The target is a bacterial nucleotidyltransferase domain-containing protein.

Target sequence: MEWAALVRRLVPLGVERIYLFGSHARGTATRRSDVDLLVLWETPLPPLERIGQVLLALRELPWVVEPVVLTPAEFEARRHLPFLRSVIEEAKLLYERGKTAA

Starting antibody Fv, numbered sequentially along each chain: VH: QVQLVQSGAEVKKPGASVKVSCKASGYTFTDHLISWVRQAPGQGLEWMGVIAGDVFRFYAQKLQGRVTMTTDTSTSTAYMELRSLRSDDTAVYYCARRLEDGGYVWGQGTTVTVSS VL: DIQMTQSPSSLSASVGDRVTITCRASEDVINLLSWYQQKPGKAPKLLIYAASTLQTGVPSRFSGSGSGTDFTLTISSLQPEDFATYYCQQLWGGYTFGQGTKLEIK

Predicted complex (target, then binder):
């Protein structure tokens, strides 16, 4: 699909889920719009290094990506807070580990 | 195996600059971050910053304006340049790469001596 | 920058002792805190990350606790190889280390 290249670059990291949110998820994006991603990734990396690692994986793609990278546990603990509630409301699932089109 | 080999010891005067190299091997260099940490004689560890290729840099606030971290993907080498050296910049400078289990592989260290 | 203050600066203990080292952050760092061990002439070794998660291969006598601003490293029964300097590091922003705690044999 439209985001297949992005997903293909992130899957080798071992991410659990990738969501699109923001203007691209709402259908209001322009050519200059950043690509807002929520990435769920079970990792011992601290937040700053998760962002760096995701940006490295996407370095050759044409988009300016703004990643939010949480572990599944962090996501569950914070999903009730205002930021993540708004993200979840509009998010589109791009990838979930172990759930391919059967 | 993952290895980080740093450039040799440097002796500098106050006001000069130093550029330490960190050559990586045993992995795909462009897929991983490099961190820089220093340790002054008899002192604790001081984190300096992290670099992810050309796409991401973050420096310790105290070093903003004096430090530049770069990479050269053709030689799998990371660089840390510290400018306007002062005597309290005398330290062993380490590069390090984060492992999948959350640990680090460290370079052997580069001693930089700033003599007044 | 977030300041990290360790206590004590040095500690003398005997093999078999229970040892605690504390680390206080100047700002809330949630659980983004690591503990390291460093022996003379060697690079630091990660012991604990995310405040309480033991790194693979680290003996279970090491444990970490705390969240927010107050954190503790505990060695339940000190071994001869544990005499070293210990550092905490916050990983919320700027990655600052504590000043270290030197653990010496009594």
């Amino acid at each position: 699909m439209e985001w297949a290249a992005l997903v293909r670059r992130l899957v080798p990291l071992g991410v659990e889920r990738i969501y699109l949110f923001g203007s691209h998820a709402r259908g209001t994006a322009t050519r200059r719009s950043d690509v807002d991603l929520l990435v769920l990734w079970e990792t011992p990396l601290p937040p700053l290094e998760r962002i760096g690692q995701v940006l490295l994986a996407l370095r050759e793609l044409p988009w300016v990506v703004e990643p939010v990278v949480l572990t599944p546990a962090e996501f569950e603990a914070r999903r009730h807070l205002p930021f993540l509630r708004s993200v979840i409301e509009e998010a589109k699932l791009l990838y979930e580990r172990g759930k391919t089109a059967a | 195996q993952v290895q980080l080999v740093q450039s040799g010891a440097e002796v500098k005067k106050p006001g000069a600059s130093v550029k330490v190299s960190c050559k990586a091997s045993g992995y795909t260099f462009t897929d991983h971050l490099i961190s820089w940490v220093r340790q002054a004689p008899g002192q604790g560890l001081e984190w300096m910053g992290v670099i992810a290729g050309d796409v991401f840099r973050f420096y310790a606030q105290k070093l903003q304006g004096r430090v530049t971290m770069t990479t050269d993907t053709s030689t799998s080498t990371a660089y840390m340049e510290l400018r306007s050296l002062r005597s309290d910049d005398t330290a062993v400078y380490y590069c390090a790469r984060r492992l999948e289990d959350g640990g680090y592989v460290w370079g052997q260290g580069t001693t930089v001596t700033v003599s007044s | 920058d977030i300041q990290m203050t360790q206590s004590p600066s040095s500690l003398s203990a005997s093999v078999g002792d229970r040892v605690t080292i504390t680390c206080r952050a100047s700002e809330d760092v949630i659980n983004l805190l690591s503990w390291y061990q460093q022996k003379p002439g060697k690079a630091p070794k990660l012991l604990i990350y995310a405040a309480s998660t033991l790194q693979t291969g680290v003996p279970s006598r090491f444990s970490g606790s705390g969240s927010g601003t107050d954190f503790t490293l505990t060695i339940s029964s000190l071994q001869p190889e544990d005499f070293a300097t210990y550092y905490c590091q916050q990983l919320w922003g700027g990655y600052t280390f504590g000043q270290g705690t030197k653990l010496e044999i009594k």

All structures and outcomes described here are computational predictions from a structural model, plausible but not verified by measurement.

## Mutant 1

Heavy-chain F56D was combined with light-chain L91I. Phe56, in CDR-H2, lay against the target's helical Leu48, Ile51, Gly52 and Leu55, while Leu91, in CDR-L3, met its loop residue Pro46. The mutant ranked far lower than the starting design and could not be placed reliably. Putting a charge on that hydrophobic patch was the likelier cause.

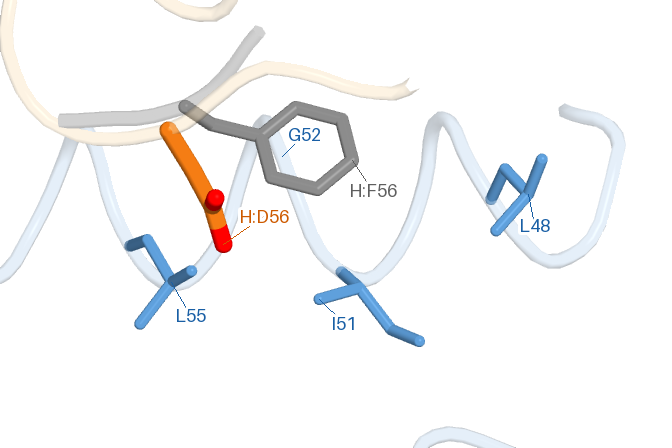
Heavy-chain F56D by target Leu48, Ile51, Gly52 and Leu55, with the old side chain gray, the new one orange and the target blue. Here and below, any dashes link polar atoms that lie close in one sampled model; the text counts only contacts that most of the models share.

## Mutant 2

Heavy-chain G53S/F58L altered CDR-H2, where Gly53 grazed target Leu56 and Phe58 rested on target Leu48. The pair was predicted to be deleterious. No dependable pose emerged, though a smaller side chain at 58 may have covered Leu48 less well.

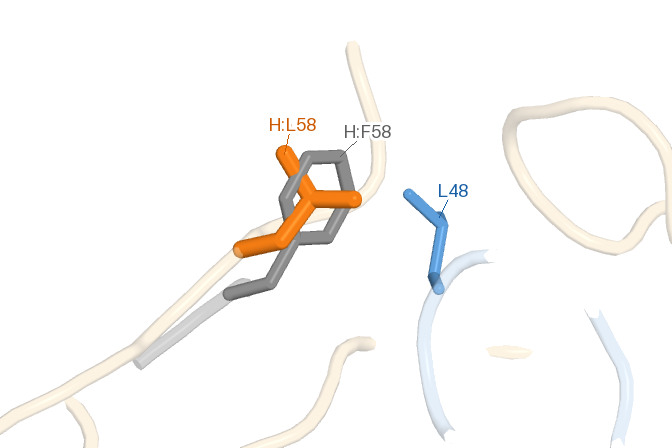
Heavy-chain F58L beside target Leu48.

## Mutant 3

In light-chain I30G/G94A/Y95F, Ile30 had brushed target Arg78, Gly94 had no lasting contact, and Tyr95 had covered target Pro46, Leu48 and Glu49. This mutant ranked higher and became the parent sequence. Phe95 kept those contacts, Gly30 and Ala94 stayed clear of the target, and heavy-chain Arg98 gained contact with Pro46. The loops may have settled more favorably, but no single mutation could be credited.

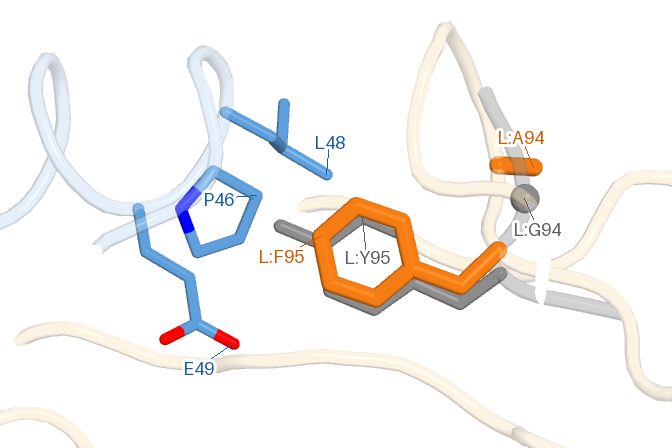
Light-chain Y95F and G94A near target Pro46, Leu48 and Glu49.

## Mutant 4

Heavy-chain F56T/Y104D came with light-chain L91H. Phe56 covered the target's hydrophobic patch, Tyr104 skimmed its Glu49, and Leu91 met its Pro46. The set was predicted to be very harmful, and the complex could not be modelled with confidence. Lost hydrophobic contact and an acid near Glu49 were both plausible causes.

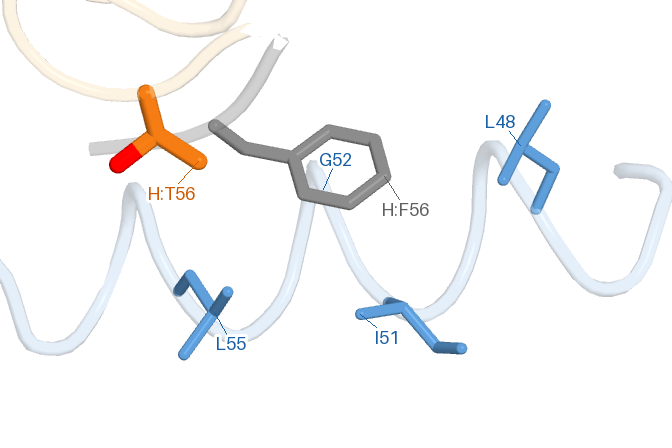
Heavy-chain F56T, laid onto the parent's pose, with target Leu48, Ile51, Gly52 and Leu55.

## Mutant 5

Heavy-chain F56Y/F58L and light-chain F95L replaced aromatics that all touched target Leu48. The result ranked lower than the parent sequence. Tyr56 kept its contacts and hydrogen-bonded to the Leu48 backbone, and Leu58 still reached Leu48, but Leu95 and heavy-chain framework Trp47 no longer did. Thinner packing around this leucine probably outweighed the added bond.

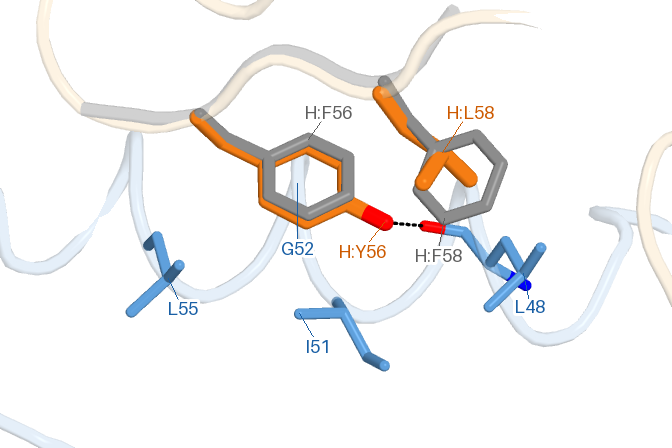
Heavy-chain F56Y and F58L with target Leu48, Ile51, Gly52 and Leu55.

## Mutant 6

Heavy-chain G53S was tried alone, at the glycine that grazed target Leu56. It was predicted to be beneficial and was carried forward, which pointed to F58L as the liability in mutant 2.

Ser53 still only grazed Leu56. Elsewhere, light-chain Asp28 gained a salt bridge and backbone hydrogen bond with target Arg78, while heavy-chain Asp31 lost its salt bridge to target Arg59 and heavy-chain Ala52 left target Gly52. The benefit therefore seemed indirect, perhaps a small shift in how the Fv sat.

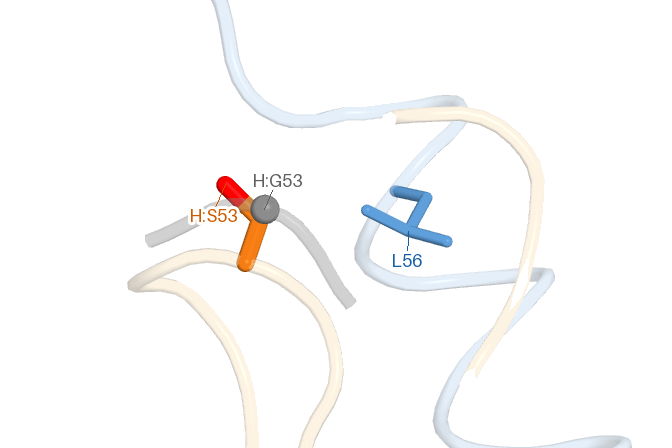
Heavy-chain G53S beside target Leu56.

## Mutant 7

Light-chain D28N removed the charge from the CDR-L1 aspartate paired with target Arg78. The mutation was predicted to be neutral, and the parent sequence was retained. Asn28 kept the backbone hydrogen bond without the salt bridge, suggesting that the charge contributed little.

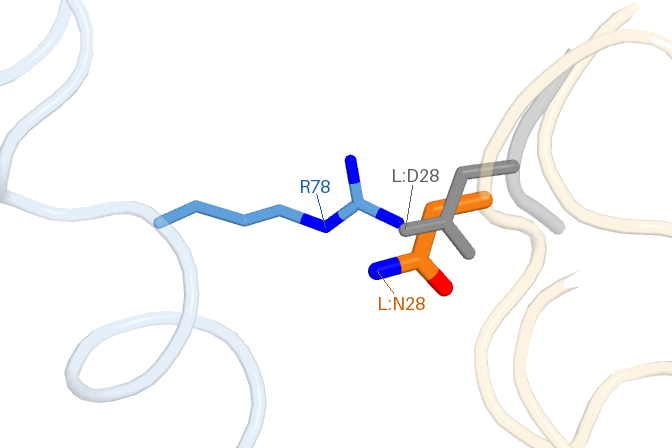
Light-chain D28N beside target Arg78.

## Mutant 8

Heavy-chain A52L enlarged a residue touching target Leu56, and light-chain F95Y restored tyrosine over target Pro46, Leu48 and Glu49. Together they ranked higher, giving a new parent sequence.

Leu52 sat against target Gly52 instead of Leu56, while heavy-chain Leu33 withdrew from target Gly52 and Gln53. Tyr95 kept Pro46 and Leu48 but not Glu49. Glycine leaves room on a helix surface that leucine may have filled well, although the two mutations were not separated.

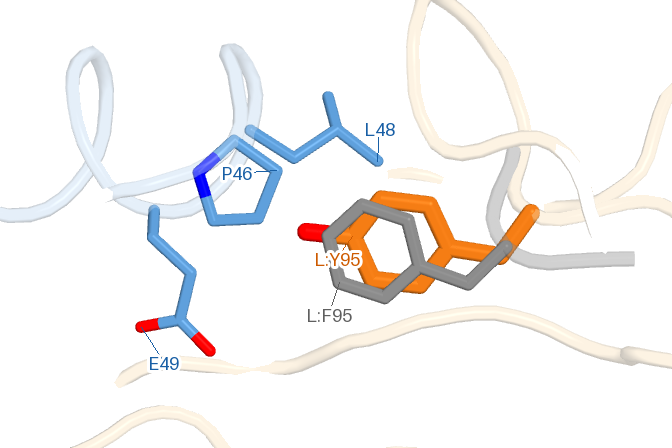
Light-chain F95Y with target Pro46, Leu48 and Glu49.

## Mutant 9

Heavy-chain L52S and light-chain D28W changed the residues facing target Gly52 and Arg78, respectively. The mutant ranked far lower. Ser52 made only glancing contact with target Gly52 and Leu56, and Trp28 leaned on Arg78 without either polar bond. Since the salt bridge had seemed dispensable, lost packing at 52 or the lost backbone bond was more suspect.

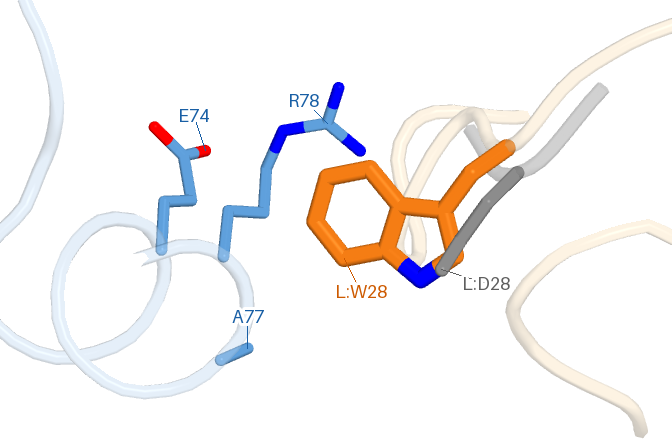
Light-chain D28W near target Glu74, Ala77 and Arg78.

## Mutant 10

Heavy-chain L52V accompanied light-chain L32I/G93P. Leu52 covered target Gly52, Leu32 met target Pro47, and Gly93 brushed target Leu48. The combination was predicted to be strongly deleterious.

Val52 still reached Gly52, Ile32 moved to target Pro46, and Pro93 skimmed Pro47 and Leu48. Heavy-chain Arg98 and Tyr104 gained polar bonds to target Glu49, but Arg98 left Pro46 and light-chain Asp28 lost its salt bridge. The new bonds apparently could not offset disturbed packing around the prolines.

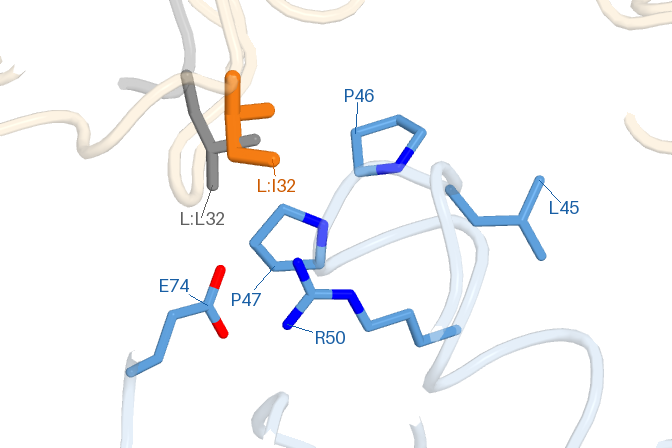
Light-chain L32I with target Leu45, Pro46, Pro47, Arg50 and Glu74.

## Mutant 11

Heavy-chain L33K/F56Y was joined by light-chain G30S. Leu33 lay against target Glu49, Phe56 covered the hydrophobic patch, and Gly30 was marginally near target Arg78. This ranked far below the parent sequence and gave no trustworthy pose. Tyr56 had been accommodated in mutant 5, so crowding a lysine into the interface may have been costly, even beside a glutamate.

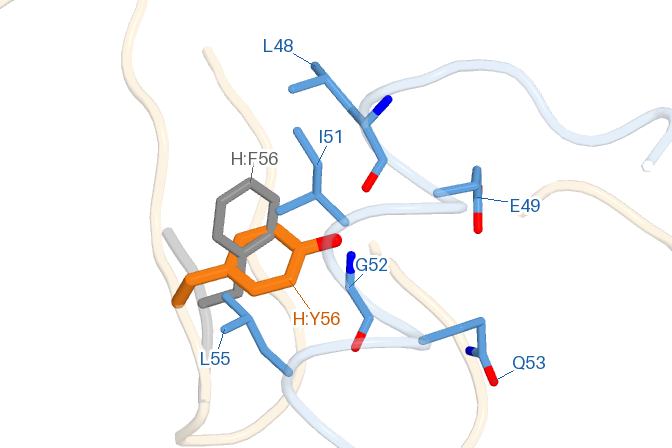
Heavy-chain F56Y, laid onto the parent's pose, with target Leu48, Glu49, Ile51, Gly52, Gln53 and Leu55.

## Mutant 12

Heavy-chain D31T/R98W was paired with light-chain W92Q. Asp31 made a backbone hydrogen bond with target Gln53; Arg98, in CDR-H3, lay along target Leu45, Pro46 and Glu49; and Trp92 spanned target Pro47, Leu70, Glu74 and Arg78. The mutations were predicted to be harmful.

Thr31 kept its bond, Trp98 lost Leu45, and Gln92 made only a hydrogen bond to Arg78, which light-chain Asp28 released. Heavy-chain Leu33 and light-chain Tyr95 gained contacts with target Leu48 and Glu49, respectively, but probably too little to replace the broad indole surface.

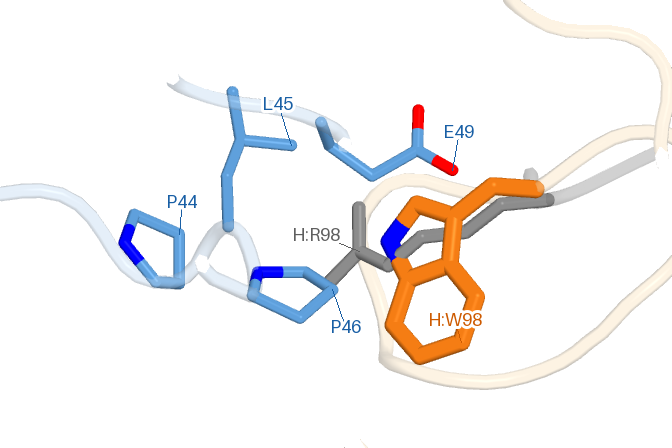
Heavy-chain R98W with target Pro44, Leu45, Pro46 and Glu49.

## Mutant 13

Light-chain L91P replaced the leucine against target Pro46. It ranked lower. Pro91 touched both Pro46 and Pro47, and heavy-chain Asp31 reached target Leu56, but light-chain Tyr95 lost Pro46, heavy-chain Val55 lost target Arg59, and the light-chain Asp28 salt bridge broke. Proline's constrained backbone may have reshaped CDR-L3 and shifted the interface.

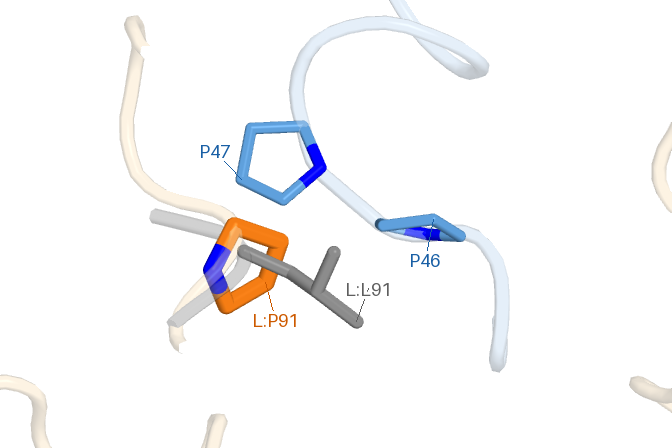
Light-chain L91P beside target Pro46 and Pro47.

## Mutant 14

Heavy-chain L52W and light-chain D28Q revisited the partners of target Gly52 and Arg78. A strongly deleterious effect was predicted. Gln28 kept the backbone bond, as the harmless Asn28 had. Trp52 spread across target Glu49, Gly52 and Gln53, while heavy-chain Asp31 lost its bond to Gln53, suggesting that the ring was too bulky.

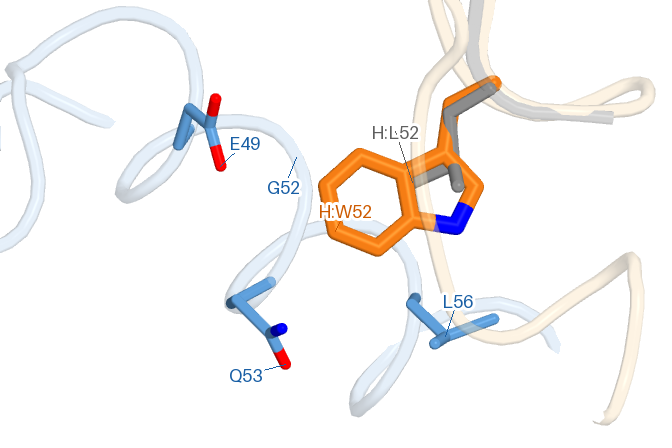
Heavy-chain L52W with target Glu49, Gly52, Gln53 and Leu56.

## Mutant 15

Heavy-chain L33P and light-chain D28G/L32N changed residues contacting target Glu49, Arg78 and Pro47, respectively. The mutant fell far lower in rank. Pro33 still met Glu49, heavy-chain Arg98 gained a salt bridge to it, and Gly28 kept only the backbone bond. Asn32 merely skimmed target Pro46, Pro47, Arg50 and Glu74. Lost packing at Pro47 or altered loop backbones could have been responsible.

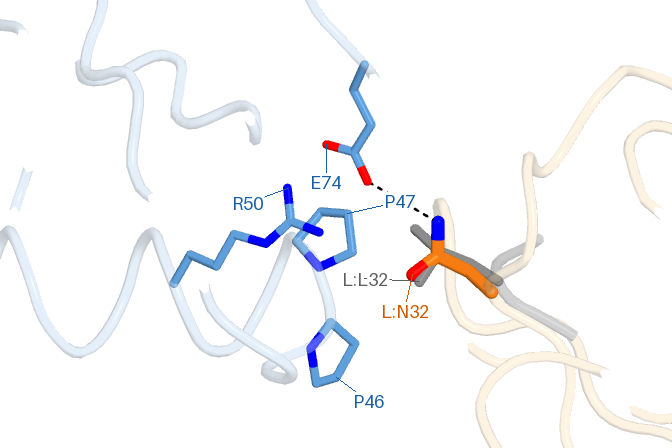
Light-chain L32N near target Pro46, Pro47, Arg50 and Glu74.

## Mutant 16

Heavy-chain S53V changed a serine that by now had no persistent target contact, and light-chain L32A shortened the leucine on target Pro47. The pair was predicted to be harmful. Val53 grazed target Leu56, while Ala32 lost touch with the target, again suggesting that Pro47 needed covering.

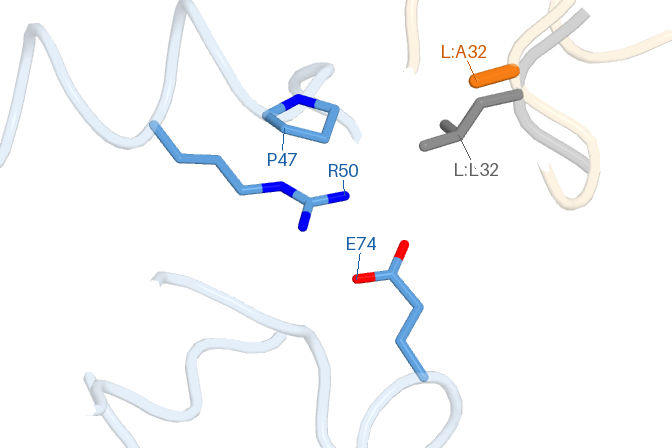
Light-chain L32A near target Pro47, Arg50 and Glu74.

## Mutant 17

Heavy-chain D31W came with light-chain D28T/L91D. Asp31 and Asp28 made backbone bonds with target Gln53 and Arg78, respectively, and Leu91 met target Pro46. This mutant ranked far lower. Both backbone bonds survived, though the Arg78 salt bridge did not. Asp91 remained against Pro46, where burying a carboxylate was probably costly.

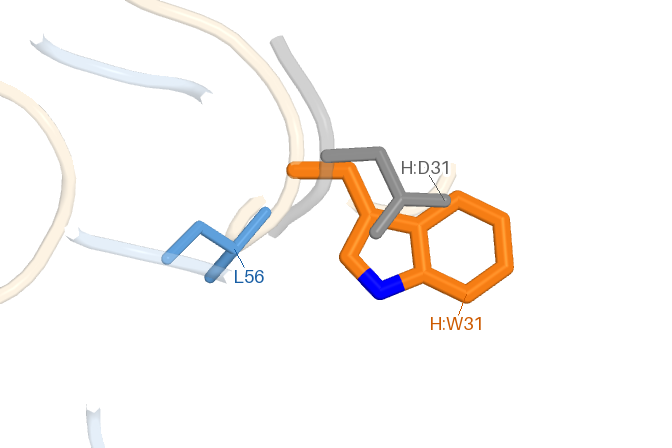
Heavy-chain D31W near target Leu56.

## What the predictions favor

Mutant 8 was the best design and ranked far higher than the start. It carried heavy-chain G53S/A52L and light-chain I30G/G94A, and its interface was modelled with confidence.

Final sequence: VH: QVQLVQSGAEVKKPGASVKVSCKASGYTFTDHLISWVRQAPGQGLEWMGVILSDVFRFYAQKLQGRVTMTTDTSTSTAYMELRSLRSDDTAVYYCARRLEDGGYVWGQGTTVTVSS VL: DIQMTQSPSSLSASVGDRVTITCRASEDVGNLLSWYQQKPGKAPKLLIYAASTLQTGVPSRFSGSGSGTDFTLTISSLQPEDFATYYCQQLWGAYTFGQGTKLEIK

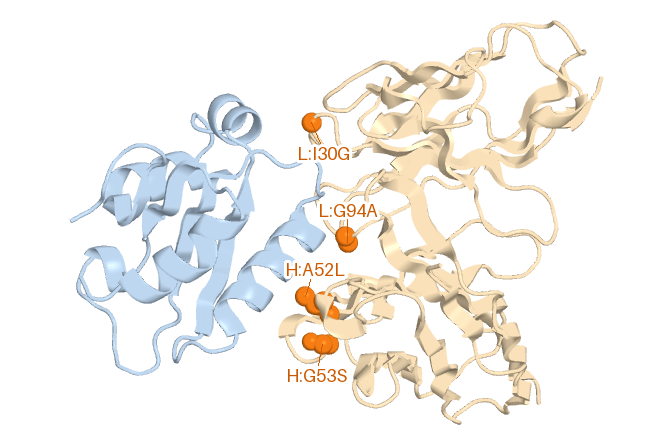
The final complex, with the target pale blue, the binder pale orange and side chains that differ from the start as orange spheres.

The predictions favored hydrophobic coverage of the target's Pro46–Leu56 stretch. Heavy-chain Phe56 covered Leu48, Ile51, Gly52 and Leu55, with heavy-chain Val55 alongside. Heavy-chain Trp47 and Phe58 and light-chain Tyr95 completed an aromatic surround for Leu48, and phenylalanine also served at 95. Over target Gly52, a medium-sized leucine at heavy-chain 52 was preferred, since mutants with serine, valine or tryptophan all ranked far lower, though each carried other mutations.

The target's prolines were best met by light-chain Leu32, Leu91 and the broad ring of Trp92, together with heavy-chain Arg98. At the edges, serine was favored over glycine at heavy-chain 53, and the best design had backbone bonds with target Gln53 and Arg78, while the Arg78 salt bridge appeared optional.

The predictions argued against charged or small polar residues on the hydrophobic contacts, proline at light-chain 91, and giving up packing for extra polar bonds to target Glu49.